# Side-chain swaps in a nanobody against the ATP synthase epsilon chain

The surface this nanobody covers on the ATP synthase epsilon chain of Cyanobacteriota consists mainly of strands and their connecting loops, with nonpolar side chains lying among charged ones. All structures and outcomes here are computed predictions, not laboratory measurements. Residues are numbered sequentially along each chain, without an antibody numbering scheme.

Target: MGLSLKVISPDRTVVDAETDEVILPSTTGQLGILTDHAPLMSALETGVLRYRQNNAWQTVALMGGFVEVEANEAIVLVTQAELGSEIDPTKARVELEAAEKHLATVKLEDRQEMIRAKQNVRRARARVQATTAV

Starting nanobody: EVQLVESGGGLVQPGGSLRLSCAASGGTFDIYRVGWFRQAPGKEREFVAAIRDGREFPAYADSVKGRFTISADNSKNTAYLQMNSLKPEDTAVYYCAKIDRSLHLDWGQGTLVTVSS

This is the structural model for those sequences.
Amino acid sequence: MGLSLKVISPDRTVVDAETDEVILPSTTGQLGILTDHAPLMSALETGVLRYRQNNAWQTVALMGGFVEVEANEAIVLVTQAELGSEIDPTKARVELEAAEKHLATVKLEDRQEMIRAKQNVRRARARVQATTAV
Amino acid sequence: EVQLVESGGGLVQPGGSLRLSCAASGGTFDIYRVGWFRQAPGKEREFVAAIRDGREFPAYADSVKGRFTISADNSKNTAYLQMNSLKPEDTAVYYCAKIDRSLHLDWGQGTLVTVSS
Repeated sequence: MGLSLKVISPDRTVVDAETDEVILPSTTGQLGILTDHAPLMSALETGVLRYRQNNAWQTVALMGGFVEVEANEAIVLVTQAELGSEIDPTKARVELEAAEKHLATVKLEDRQEMIRAKQNVRRARARVQATTAV
Repeated sequence: EVQLVESGGGLVQPGGSLRLSCAASGGTFDIYRVGWFRQAPGKEREFVAAIRDGREFPAYADSVKGRFTISADNSKNTAYLQMNSLKPEDTAVYYCAKIDRSLHLDWGQGTLVTVSS
């Protein structure tokens, strides 16, 4: 008997799977969830969710949200999620380079654009990382 | 069908406070999991805060931690977001969302918060 994982974005359920381990990008670091984990609610940051299915790791690039765990259910609600298998690795690397280049050009006094540019780099980095097979 | 209605938005000066409400109607009394999200003009929706009724384990985005407080009153089918020390970066349409016991996700229509000097 395993752990039910659901990853939900505003417009669809991106993952609905049975798994025995989920690794999440919590705001306090990597968070690992196994069967019979104690109840938990945690904020998630932009990064890569990993879950194991059929002895293979699957990846999801996600942006901020939260996870709730109880009774062997892990429910993840996030603002964006993409399956790693659906991300073009070459395009993702190009987009990361472009995001990093843009960030380098942002004036320090432009707080709104600095925040926006830093978030774009985090998102692009997560998408690249999600293309790596485990 | 459950309907979520946000209220309490408006125009406020930097450093000010607002309290948002999200009232559920037309369905069950069970607001188990409630979250707040926001969308600034030209940006994608982002997470703000979430709480589960009957638990003291709220989650907050780093950008609002220490300034915003989420709460829920299941007897009134209402969730709240107390926003203090508001900054221009907090300007957005704020949406509430809830996930019921059947794992159905409902969204509200949004309430506009403008923080401007």

Each variant is built on the running best, initially the starting nanobody, and compared with it. Swaps are always in the binder.

## 1. A59M

A59M, in CDR2, is predicted to diminish binding sharply. The alanine rests against the target's S42 and A43, whereas methionine yields no reliable pose. There may be too little room for a long side chain.

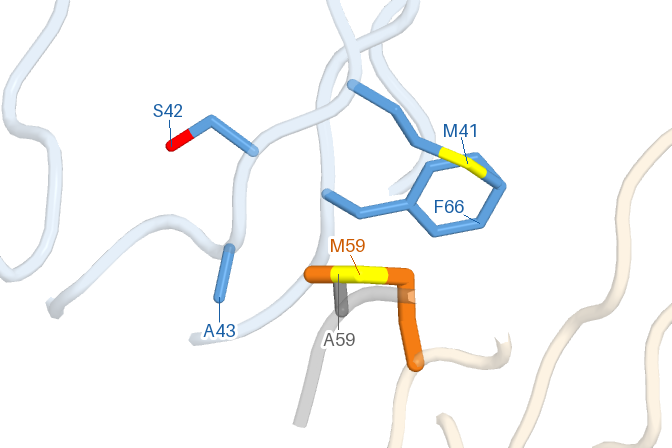
A59M beside target M41, S42, A43 and F66, with the old side chain gray, the new one orange and target residues blue. These views use one predicted model apiece and draw its polar contacts as dashes; only those that persist from model to model count as bonds in the text.

## 2. R52L/I99L

A large drop in binding is predicted for R52L/I99L. Originally, R52 in CDR2 forms salt bridges with target E68 and E70, and I99 in CDR3 touches target L77. The variant cannot be placed confidently. Losing the charge is a plausible cause, although the swaps are not separated.

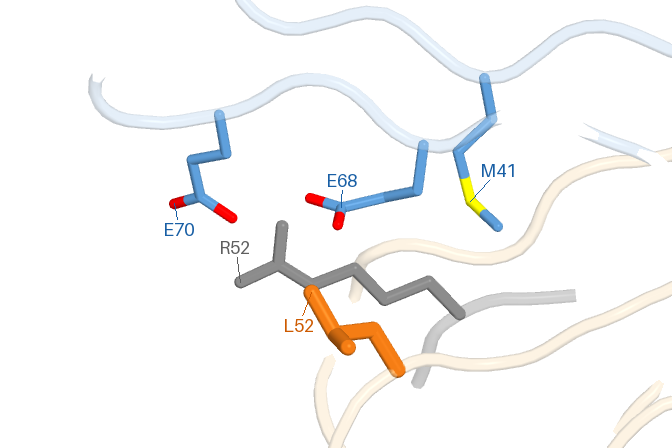
R52L with target M41, E68 and E70.

## 3. L105M

In CDR3, L105M is predicted to diminish binding. Methionine keeps leucine's contact with target L77 and also reaches I8, but framework E44 loses its hydrogen bond to target Q80. The longer side chain may shift how the binder sits.

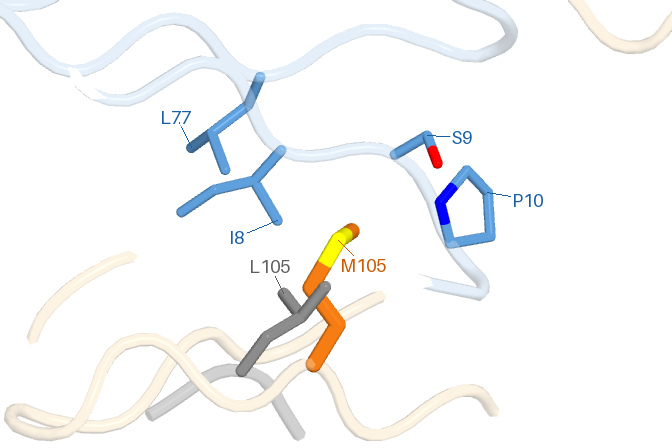
L105M with target I8, P10 and L77.

## 4. R52P/L105Q

Together, R52P and L105Q are predicted to diminish binding greatly. No dependable pose emerges. Proline cannot replace arginine's salt bridges, and glutamine brings a polar group to a position that faced target L77; either could be responsible.

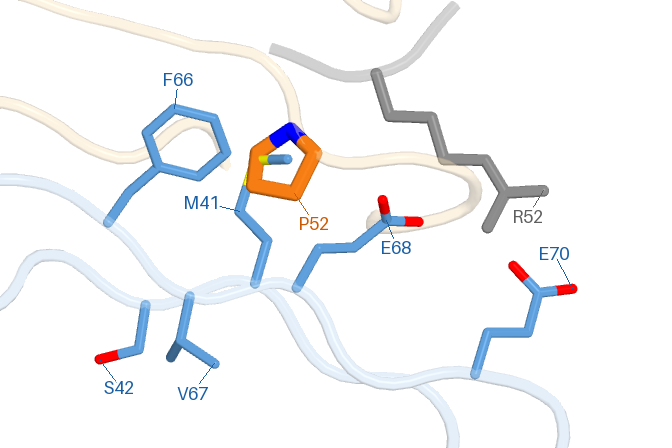
R52P near target M41, E68 and E70, with the variant laid onto the earlier design's pose.

## 5. R33I/L105A

R33I/L105A is predicted to boost binding and becomes the running best. In CDR1, isoleucine gives up arginine's salt bridge to target E68 but lies against both E68 and F66. Alanine only grazes target I8 and L77, while framework F37 gains contact with target F66, and W107 with L77. The nonpolar surfaces may fit more closely, though neither swap can be credited alone.

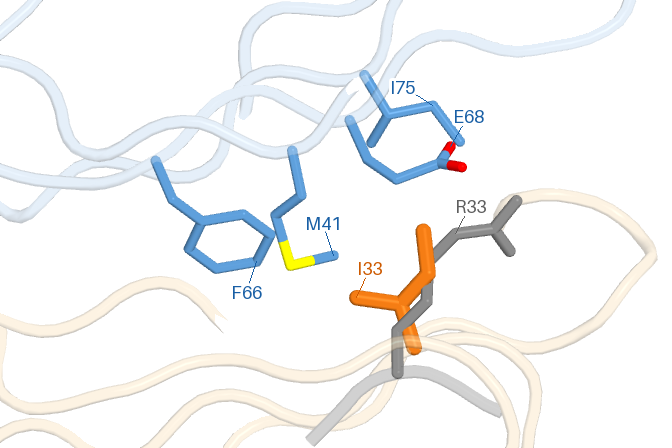
R33I with target F66, E68 and I75.

## 6. I99P

Predicted binding gets a further boost from I99P, which is carried forward. Proline touches target I75 as well as L77. Binder L103 trades its packing on target K6 and I75 for backbone hydrogen bonding with T13, and A105 replaces W107 against L77. The rigid ring may hold CDR3 in a shape suited to the target's strand.

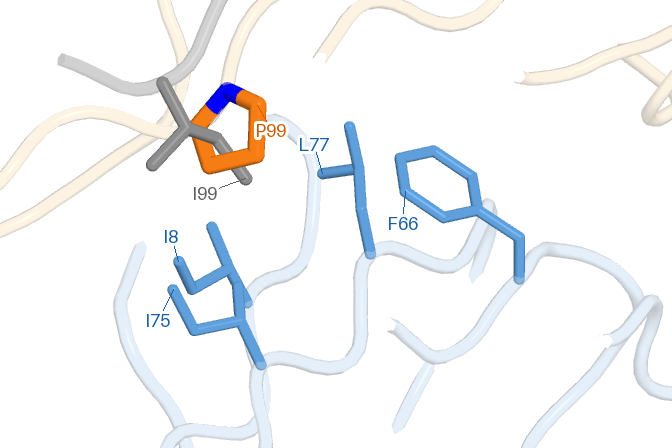
I99P with target I8, F66, I75 and L77.

## 7. F57K/A59M

The CDR2 pair F57K/A59M is predicted to diminish binding severely. F57 only skims target P39 and M41, and lysine finds no lasting partner. M59 touches target M41 and S42 but loses A43. Binder R101 gains a salt bridge to target E73, while E44 loses its bridge to R123. Given variant 1, methionine is the likelier cause.

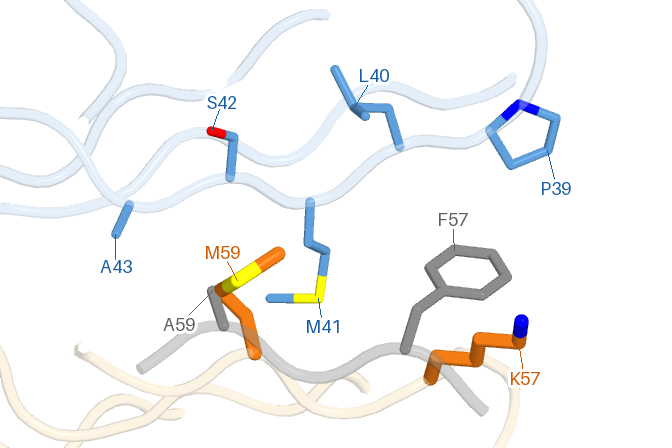
F57K/A59M with target P39, M41, S42 and A43.

## 8. P99R

With P99R, binding is predicted to diminish steeply. Arginine forms a salt bridge with target E73 and still touches I75, but leaves L77. The backbone pairing of binder L103 with target T13 also disappears. The new charge pair apparently cannot compensate for the packing and loop shape that proline provides.

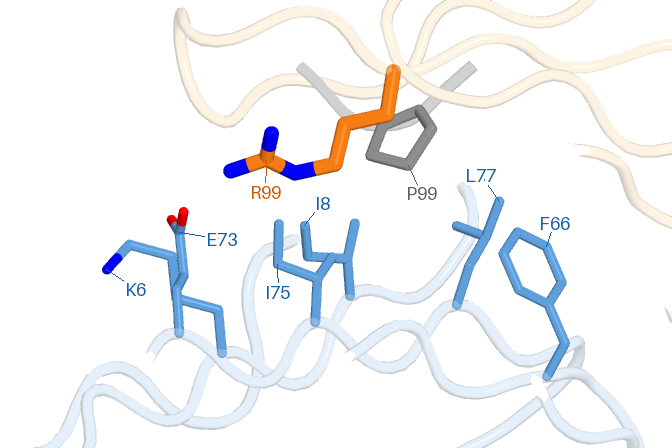
P99R with target E73, I75 and L77.

## 9. A50G

A50G, in CDR2, is predicted to diminish binding. Alanine's methyl group sits against target F66, whereas glycine merely brushes M41. Binder R52 also loses packing on target E70, and A105 on L77. Even this small side chain seems to fill useful space.

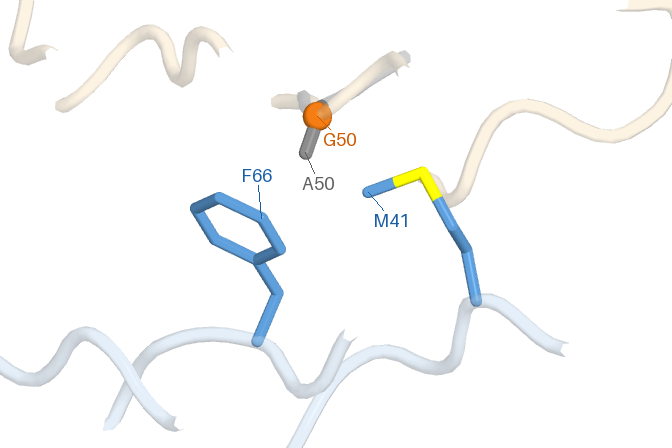
A50G with target M41 and F66.

## 10. R52Y

On its own, R52Y is predicted to diminish binding heavily. Tyrosine lies against target M41 and E68 but cannot form the salt bridges to E68 and E70, and the CDR3 backbone pairing with target T13 is lost. Alongside variants 2 and 4, this suggests that the acidic pair needs a positive partner here.

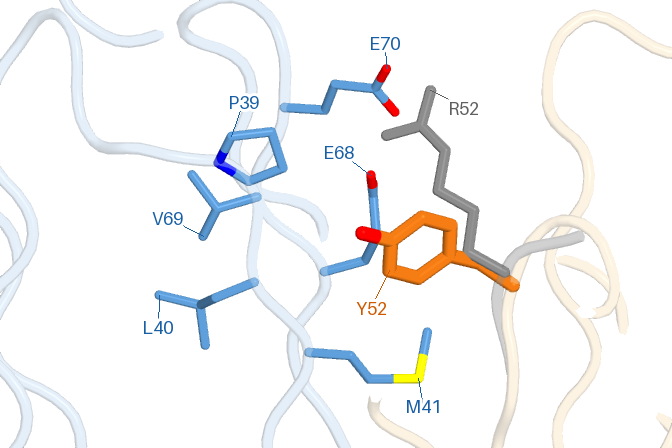
R52Y with target M41, E68 and E70.

## 11. I33F

The prediction for I33F is greatly diminished binding. Phenylalanine retains isoleucine's contact with target E68 but loses F66. Binder A59 pulls away from target M41 and S42, and binder K43 approaches the like-charged target R116. The ring is probably too bulky to sit where isoleucine does.

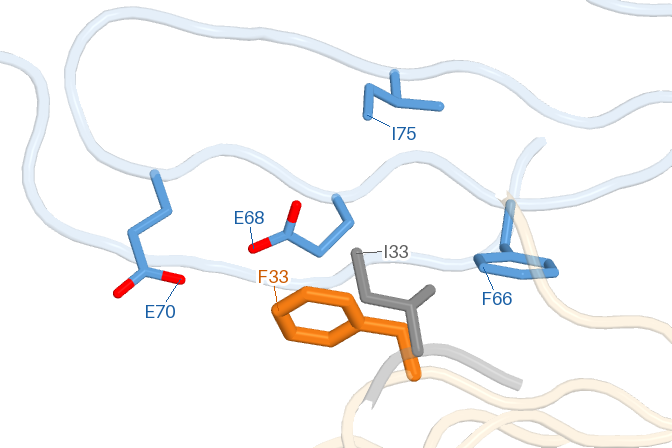
I33F with target F66, E68 and I75.

## 12. A97W

At the base of CDR3, A97W is predicted to diminish binding markedly. Alanine hardly reaches target L77, while tryptophan presses on both L77 and P10. However, framework F37 loses target F66 and L77, and R45 loses T79. The large ring appears to wedge the framework away.

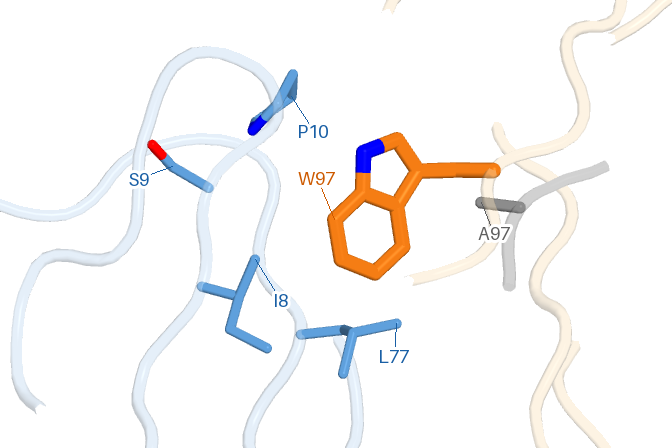
A97W with target P10 and L77.

## 13. I51F

I51F, in CDR2, leaves predicted binding essentially unchanged and is not kept. Both side chains have only marginal contact with target M41, so this position seems to contribute little directly.

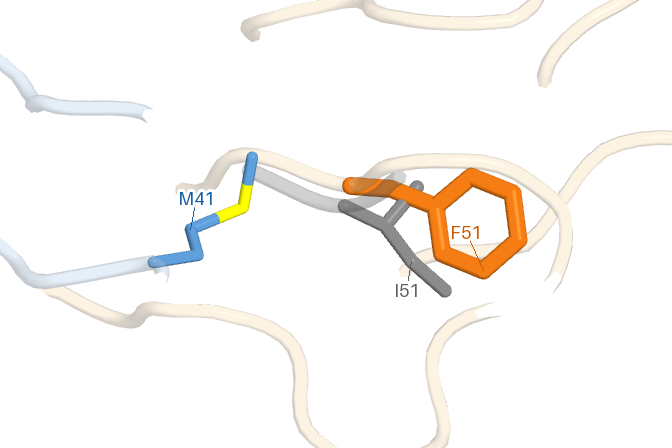
I51F with target M41.

## 14. L103S

L103S, in CDR3, is predicted to boost binding and joins the running best. Leucine's backbone-to-backbone pairing with target T13 goes, but serine keeps a backbone hydrogen bond to that residue, packs against K6 and T13, and adds a hydrogen bond to D16. Binder W107 regains target L77. A small hydroxyl-bearing side chain seems well suited to these polar neighbors.

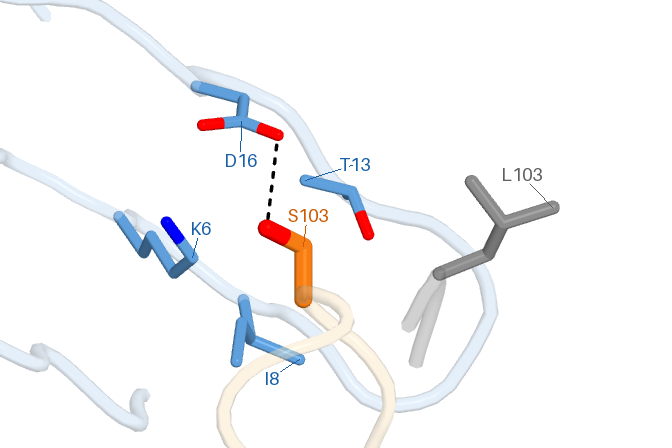
L103S with target K6, T13 and D16, with the old binder laid onto the new pose.

## 15. F57R/A105Q

Combining F57R with A105Q is predicted to diminish binding substantially. Arginine, like phenylalanine, scarcely meets target M41. Glutamine goes well beyond alanine's light touch, packing against target I8, S9, P10 and L77 and hydrogen bonding to the backbone of I8, S9 and V78. Yet binder S103 loses target K6, and W107 loses L77. Glutamine may displace its neighbors, but its effect is not isolated.

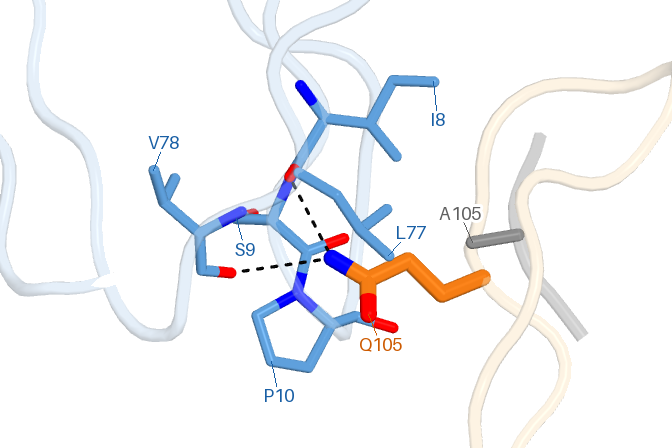
A105Q with target I8, S9, P10, L77 and V78.

## 16. F57M

Predicted binding holds about steady with F57M, and the running best stays as it is. Methionine remains on the fringe of target M41, as phenylalanine does. The ring appears dispensable, although this does not show that a charge would be tolerated.

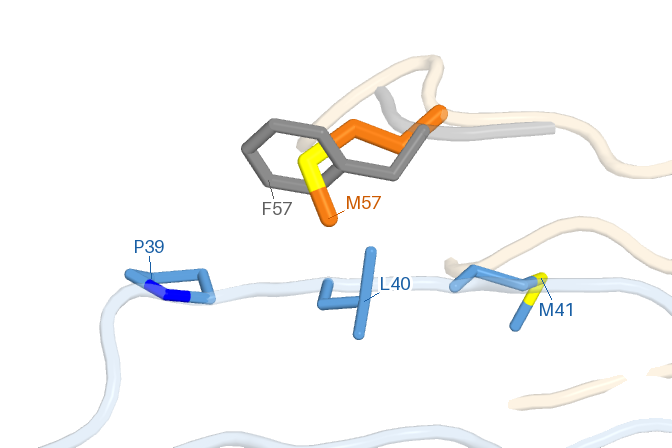
F57M with target P39, L40 and M41.

## 17. D100R/A105Q

The CDR3 pair D100R/A105Q is predicted to diminish binding strongly. D100 has no persistent target contact, and arginine only grazes I8. Glutamine packs against target I8 and S9 and bonds to the S9 backbone, while binder S103 loses packing on target K6 and T13, and A50 on M41. The resemblance to variant 15 points toward glutamine, though it is never tested alone.

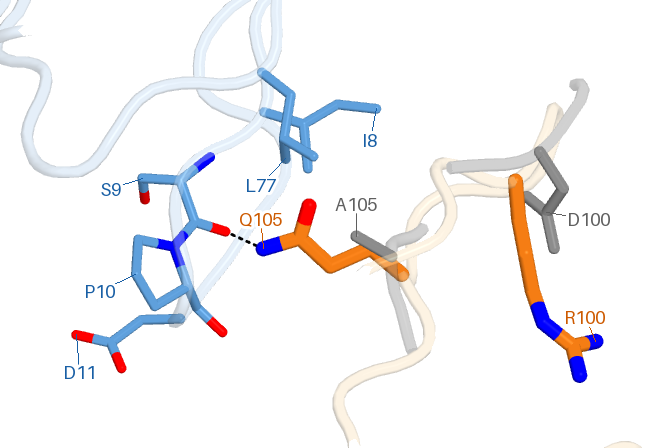
D100R/A105Q with target I8, S9, P10 and L77.

## The final design and what the target favors

The best design overall is variant 14, carrying R33I/I99P/L103S/L105A. It is predicted to bind far better than the starting nanobody, with a confidently modelled interface.

Final nanobody: EVQLVESGGGLVQPGGSLRLSCAASGGTFDIYIVGWFRQAPGKEREFVAAIRDGREFPAYADSVKGRFTISADNSKNTAYLQMNSLKPEDTAVYYCAKPDRSSHADWGQGTLVTVSS

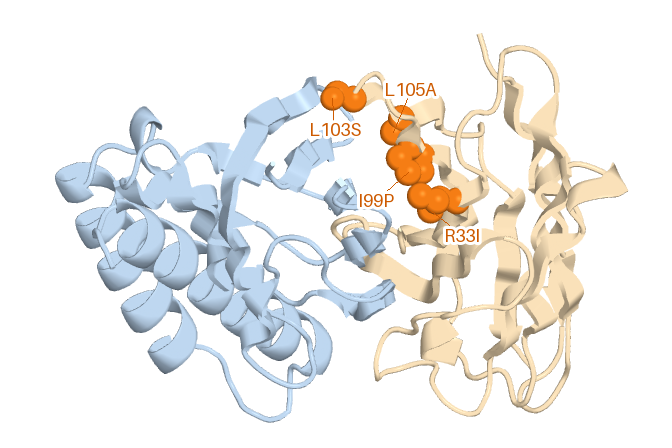
The final complex, with the target pale blue, the binder pale orange and side chains that differ from the start as orange spheres.

The predictions favor close nonpolar packing over target F66, I75 and L77. Binder I33, F37, F47 and A50 cover F66, while P99 meets I75 and joins F37 and W107 on L77. Around this core, they favor matched polar partners: arginine at binder position 52 for target E68 and E70, and serine at 103 for T13 and D16. Framework E44, never varied, engages target Q80 and R123.

Alanine is favored at binder positions 50, 59 and 97 and, on less direct evidence, at 105. Positions 51 and 57 tolerate the nonpolar replacements tried, without gain. The predictions argue against removing the charge at 52 or the methyl group at 50, placing a large ring at 33 or 97, and introducing a long side chain at 59, 99 or 105. On this surface, a swap that adds contacts of its own can still diminish predicted binding when it costs its neighbors theirs.